Nanobody design against a cupin domain-containing protein

The target is a cupin domain-containing protein from Actinomycetes: MTFEPGCRNNWHIHHGIDGGGDQILLCTAGSGWFQADGEEPVSLVPGTVVRVPAGTKHWHGAKADSWCSHIAFITPGEGARTEWLEPVTDEVYGALPTNGDNVCRS

The starting nanobody, numbered sequentially along its chain, is: QWQLVESGGGLVQAGGSLRLSCTASGRISDIFAIGWYRQTAGNEREWVAYIFIGDRTAYADSVKGRFTISRDNAKNTVYLQMNSLKPEDTAVYYCAAVEYGDRAIVAGEDFYSWGQGTPVTVSS

Predicted complex (target, then binder):
């Protein structure tokens, strides 16, 4: 799966029973973002591995200035399904850290 | 704390093959992902391959089709079979383990256990 620069999933949740619905995410090329609800975003670079436990609201996608290629596995289990939620807004996405954003914080 | 020991490196001609081994001190069935990085002098470590819980595998584009990762849980060992080797594959190869934890995110060197490295030289 490859995301174009600035492209990202909606917020979503992988559900499952008896260990199903966990997501394993591996960035294979380019750079991207992963964020769990209420947590700081994580920069994805080739080799970055993320385990997303079932029931975790999250999103992932490319950074604004790069493509991002990744592999995702979802552990099988009874009741495994994906609940798609709201878009990641331009306000949320645009607030992500960049090299020049935070010149002064005094 | 995991201890990882790499072996199987050496000197090989271009087009040749080597098999690297990584033996762990703890149960590798408890490790979320285990795999290989490589490093040349003056550069950062480059990801090569992973094997995940459930035996799913992934490879960097530069090695796809030439390298195969596998594991033997009974021996606590992960293997990297390297075929059709090129001079560009010359590096120190490190085994790395990503531990199974409670956090949603496992990334970066701060969360990895690393071996000491096994050097591989591919001559032209």
């Amino acid at each position: 799966m490859t995301f174009e620069p600035g492209c990202r999933n909606n917020w979503h949740i992988h559900h499952g029973i008896d260990g199903g619905g966990d997501q394993i995410l591996l960035c294979t090329a380019g750079s991207g973002w992963f964020q769990a609800d209420g947590e700081e975003p994580v920069s994805l670079v080739p080799g970055t591995v993320v385990r997303v436990p079932a029931g975790t609201k999250h999103w992932h996608g490319a950074k604004a200035d790069s493509w991002c290629s990744h592999i995702a596995f979802i552990t099988p289990g009874e009741g495994a399904r994906t609940e798609w939620l709201e878009p990641v807004t331009d306000e949320v996405y645009g607030a992500l850290p960049t090299n020049g954003d935070n010149v002064c914080r005094s | 704390q995991w201890q990882l020991v790499e072996s199987g490196g050496g000197l090989v001609q271009a087009g040749g093959s080597l098999r690297l081994s990584c033996t762990a001190s703890g149960r590798i069935s408890d490790i979320f992902a285990i795999g290989w990085y490589r490093q040349t002098a003056g550069n950062e470590r480059e990801w090569v391959a992973y094997i995940f819980i459930g035996d799913r595998t992934a490879y960097a584009d530069s090695v796809k089709g030439r390298f195969t990762i596998s594991r033997d849980n009974a021996k606590n060992t992960v293997y990297l079979q390297m075929n059709s080797l090129k001079p560009e594959d010359t590096a120190v190869y490190y085994c790395a383990a990503v531990e199974y934890g409670d956090r949603a995110i496992v990334a970066g060197e701060d969360f990895y256990s690393w071996g000491q490295g096994t050097p591989v030289t591919v001559s032209s």

Nothing here is measured in an experiment: all structures and effects on binding are computed predictions.

1. The variant F32D, Y50S, R56I, V106W scores about level with the starting design, which remains the current lead. In CDR1, F32 lies against target I24, V49, V50 and R51; D32 keeps I24 and forms a salt bridge with R51. In CDR2, S50 gives up most of the tyrosine's packing, while I56 still meets target F73. W106 only grazes the surface. The new charge pair may offset the lost aromatic contacts.

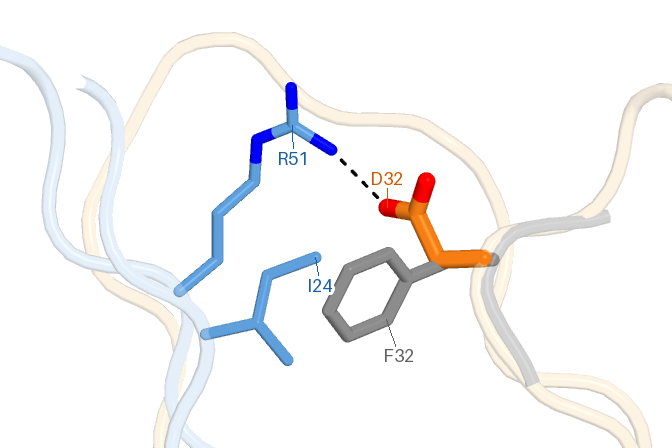
F32D near target I24 and R51, with the old binder laid onto the new pose, the old side chain gray, the new one orange and target residues blue. Only one of the repeated predictions is pictured each time, with dashes for its possible hydrogen bonds; the text goes by what most predictions agree on, which may be fewer bonds.

2. The CDR3 replacements R103D, A104D and I105T are predicted to impair binding. In the current lead, I105 rests on target F34, while R103 and A104 brush target R51. The variant cannot be placed reliably, so its contacts are unknown. Making this stretch more polar plausibly costs it hydrophobic contact.

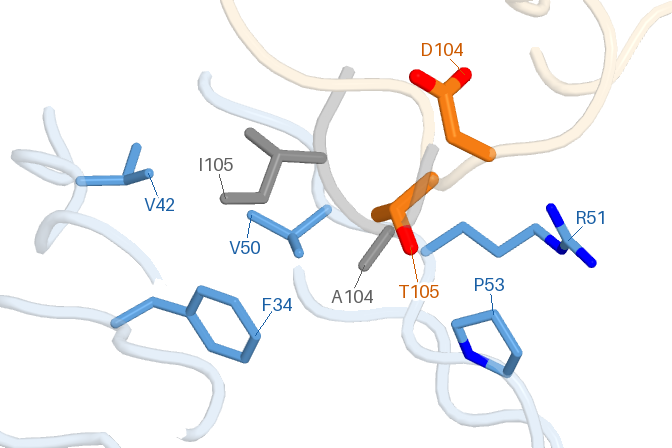
I105T and A104D, laid onto the earlier design's pose, with target F34, V42, V50, R51 and P53.

3. With Y100K, D102S and I105V, computed binding goes up, and this variant becomes the current lead. Binder residue 105 trades packing against target F34 for a hydrogen bond between its backbone and that of target R51, and V106 settles against target V42. These gains apparently outweigh looser contact between residue 100 and R51, and F32's loss of target V49. CDR3 may now align better with the target strand.

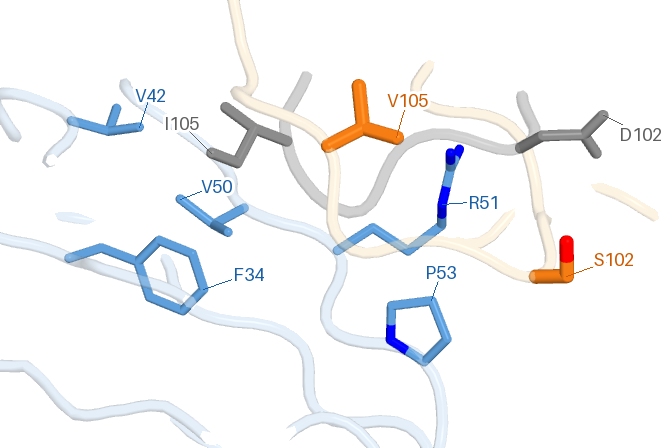
I105V and D102S with target F34, V42, V50, R51 and P53.

4. R56V, V98A and A104V together score above the current lead and are carried forward. Where A104 only skims the target, V104 packs against its F34 and V52, as suits a larger hydrophobic side chain. V56 holds target F73 without arginine's charge. A98 loses target V49, but binder F32 regains it, and K100 now leans on target R51. The contribution of each replacement cannot be separated.

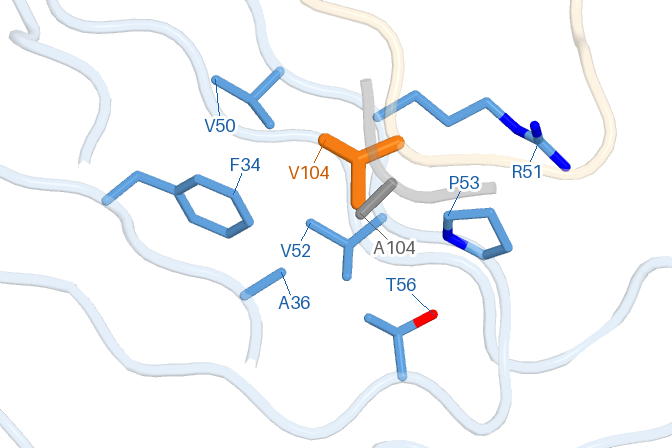
A104V among target residues including F34, A36 and V52.

5. Restoring three original residues through K100Y, S102D and V104A has a negative predicted effect. Tyrosine contacts target R51 as lysine does, and D102 has no lasting partner. The clearest difference is at binder position 104, where alanine keeps target F34 but loses V52, suggesting that valine's extra reach matters.

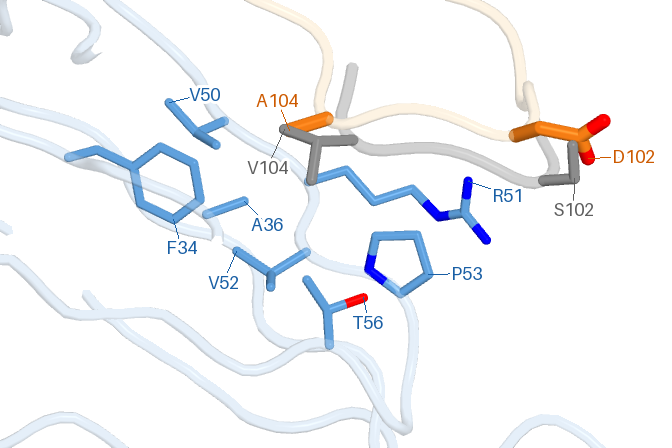
V104A and S102D with target residues including F34, V52 and P53.

6. Computed binding drops sharply with I53L, T57P and V106L. In the current lead, V106 sits against target V42, I53 makes only glancing contacts and T57 has no steady ones. No dependable pose emerges to explain the drop. Proline could distort CDR2, or either leucine could fit poorly.

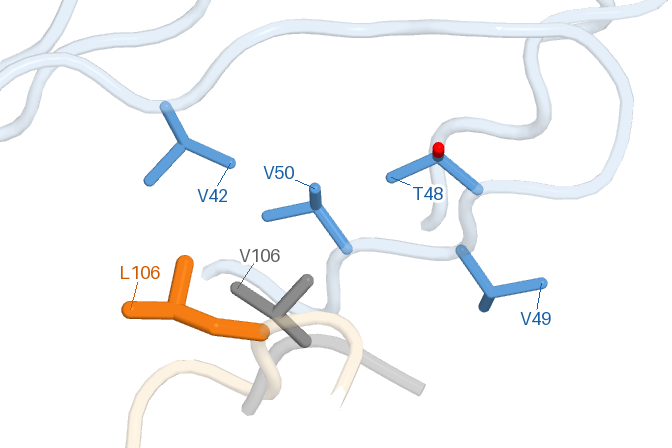
V106L with target V42, T48, V49 and V50.

7. The variant G101E, R103M, V106Y scores below the current lead. M103 gains contact with target F34, and Y106 exchanges packing against target V42 for a backbone hydrogen bond with V49. However, target R51 loses both its hydrogen bond to the backbone of binder residue 101 and its packing with K100, while V104 leaves target V52. The loop seems to rearrange at a net cost.

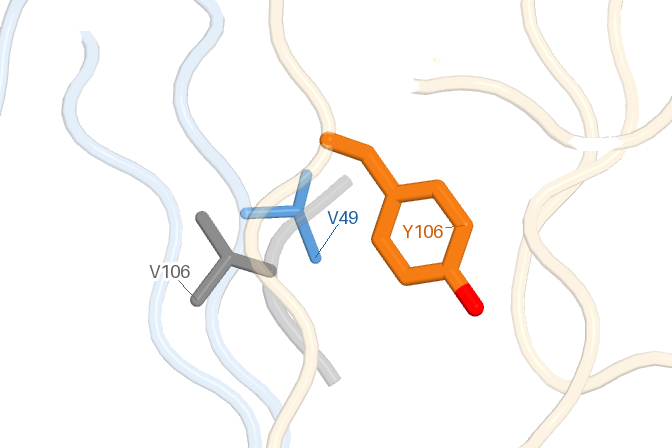
V106Y beside target V49, with the old binder laid onto the new pose.

8. I31L, A33V and S102P leave computed binding essentially unchanged, and the current lead stays. Binder positions 31 and 33 have no steady target contact before or after, and proline grazes target P53 just as serine does. Binder F32 loses its packing against target I24 and V49; the contacts do not explain why this carries no clear penalty.

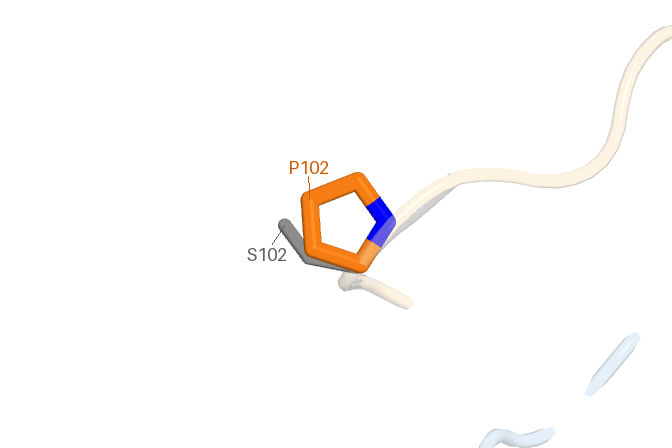
S102P, with no target residue close enough to be drawn.

9. For V106W with A107Y, the predicted effect is negative. W106 covers target V42 and T48 and bonds to the backbone of V49, whereas residue 107 exchanges its own backbone bond with V49 for packing. Nearby, V105 loses its backbone bond to target R51 and V104 loses target V52. Bulky rings may gain local contact while pulling their neighbours out of position.

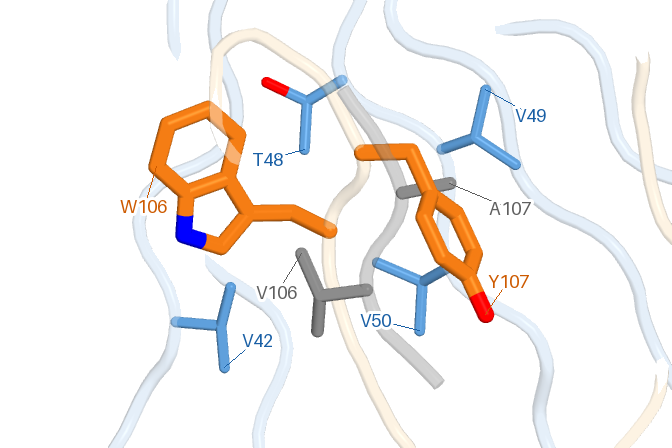
V106W and A107Y with target V42, T48, V49 and V50.

10. F32S, Y50D and R103K are predicted to impair binding severely. In the current lead, F32 covers target I24, V49 and R51, while Y50 covers target L26, G47 and V49 and hydrogen-bonds to the G47 backbone. The variant has no trustworthy placement. Small polar side chains probably cannot cover this largely hydrophobic surface; variant 1 tolerates losing both rings, but has a salt bridge that may compensate.

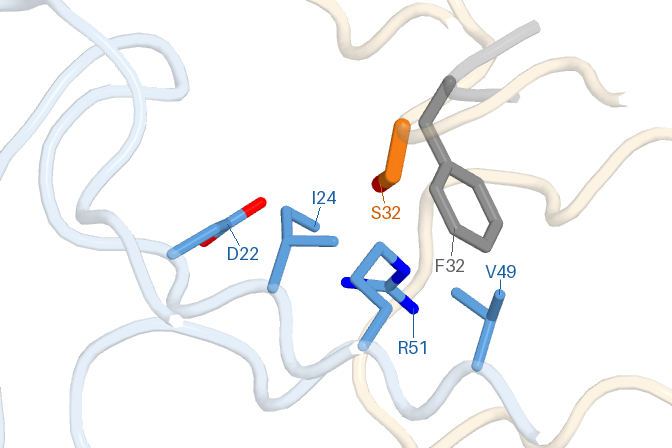
F32S with target D22, I24, V49 and R51.

11. The pair A33V and G101M is predicted to improve binding and joins the current lead. V33 makes no steady target contact, M101 keeps glycine's backbone hydrogen bond to target R51, and binder W47 loses target T28. The contacts therefore do not account for the gain.

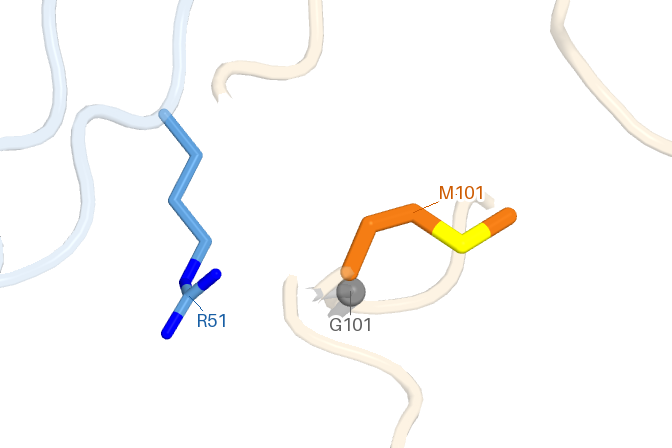
G101M beside target R51.

12. With the reversions V56R and V105I, the design scores far below the current lead. R56 still touches target F73, and I105 keeps the backbone bond to target R51. The changes lie elsewhere: V104 loses target V52, and the positive charge of binder K100 comes close to that of R51. A shift in CDR3 may both loosen packing and introduce repulsion.

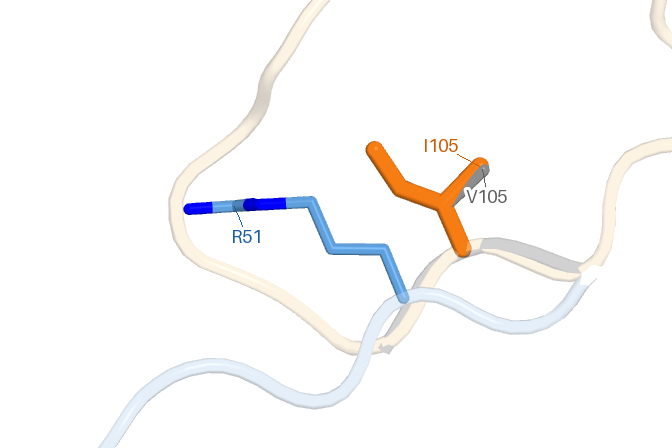
V105I beside target R51.

13. F52M, I53L, V56I and R103Y have a strongly negative predicted effect. In the current lead, F52 spans target I24, L26, V49 and F73, with V56 also against F73; I53 and R103 make only light contact. Flexible methionine may be a poor substitute for that broad ring, but with four replacements and no reliable pose, the cause is uncertain.

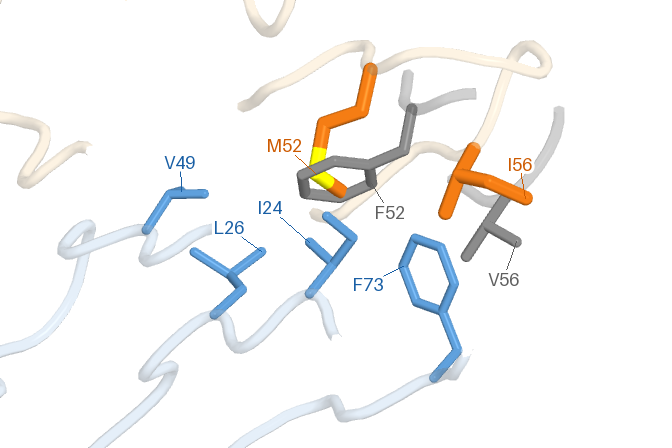
F52M and V56I with target I24, L26, V49 and F73.

14. Computed binding rises with Y50L, E99P, F111G and Y112F, and all four are kept. L50 retains target L26 but gives up V49 and the hydrogen bond to the G47 backbone. Other binder residues take over: F112 packs against V49, framework Y37 contacts G47 and bonds to its backbone, and W47 regains target T28. The smaller leucine may let the framework approach. P99 and G111 have no steady target contact, so any contribution is probably through loop shape.

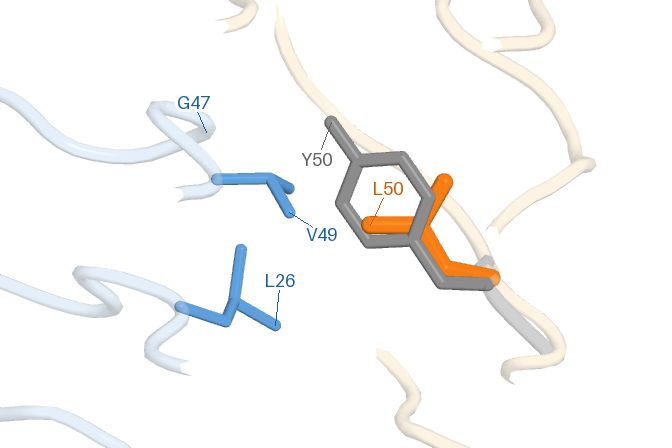
Y50L with target L26, G47 and V49.

15. The variant F52I, V56L, K100G, V105D scores far below the current lead. I52 keeps only target V49, abandoning I24, L26 and F73, and G100 no longer reaches target R51. Binder L50, V104 and F112 lose target L26, V52 and V49, respectively. L56 still meets F73 and D105 keeps its backbone bond, but new packing by D105, V33 and L50 apparently cannot make up for so much lost hydrophobic contact.

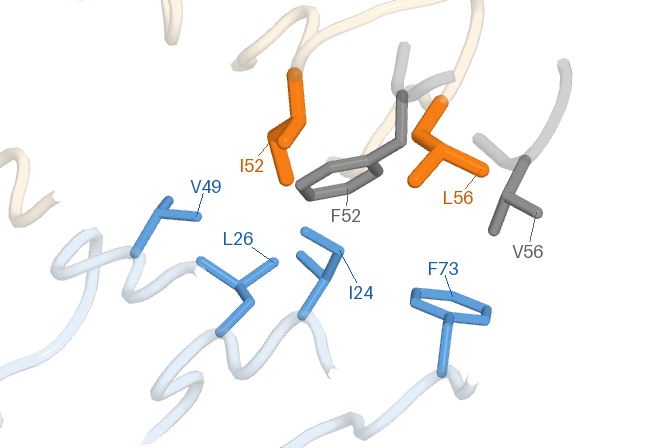
F52I and V56L with target I24, L26, V49 and F73.

16. With V56I and K100D, computed binding goes down. D100 forms a salt bridge with target R51 in place of lysine's packing, and I56 stays against target F73, but V104 again loses target V52. A complementary charge thus does not guarantee a gain, perhaps because the loop gives up packing elsewhere.

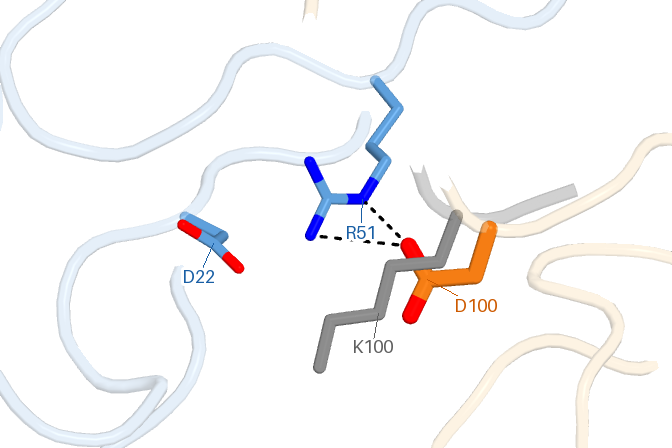
K100D with target D22 and R51.

The best design overall is variant 14, which combines the replacements of variants 3, 4, 11 and 14. It scores far above the start, and its interface is predicted with moderate confidence. Its sequence is: QWQLVESGGGLVQAGGSLRLSCTASGRISDIFVIGWYRQTAGNEREWVALIFIGDVTAYADSVKGRFTISRDNAKNTVYLQMNSLKPEDTAVYYCAAAPKMSRVVVAGEDGFSWGQGTPVTVSS

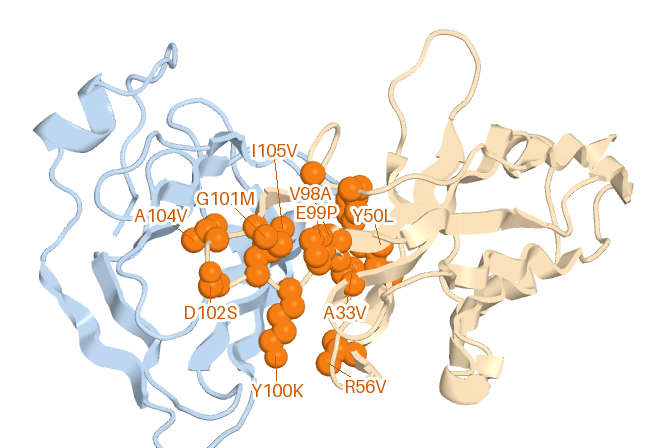
The final complex, with the target pale blue, the binder pale orange and side chains that differ from the start as orange spheres.

The predictions favor a binder that covers the target's hydrophobic strands with aromatic and aliphatic side chains. Binder F52 spans target I24, L26, V49 and F73, supported by the rings of F32, W47 and F112 and by L50, I53 and a compact V56. The side chain of binder Y37 supplies a hydrogen bond to the target G47 backbone.

In CDR3, they favor backbone hydrogen bonds from binder 101 and 105 to target R51 and from 107 to target V49, with K100 lying against R51. Valines suit positions 104 to 106, where V104 meets target F34 and V52 and V106 meets target V42 and V50. Every variant that loses the V52 contact scores lower.

Because replacements come in groups, the warnings are inferences. The predictions argue against removing the F52 ring, placing small polar residues at both 32 and 50 without a compensating interaction, crowding 106 and 107 with large side chains, and gaining a salt bridge at the expense of CDR3 packing.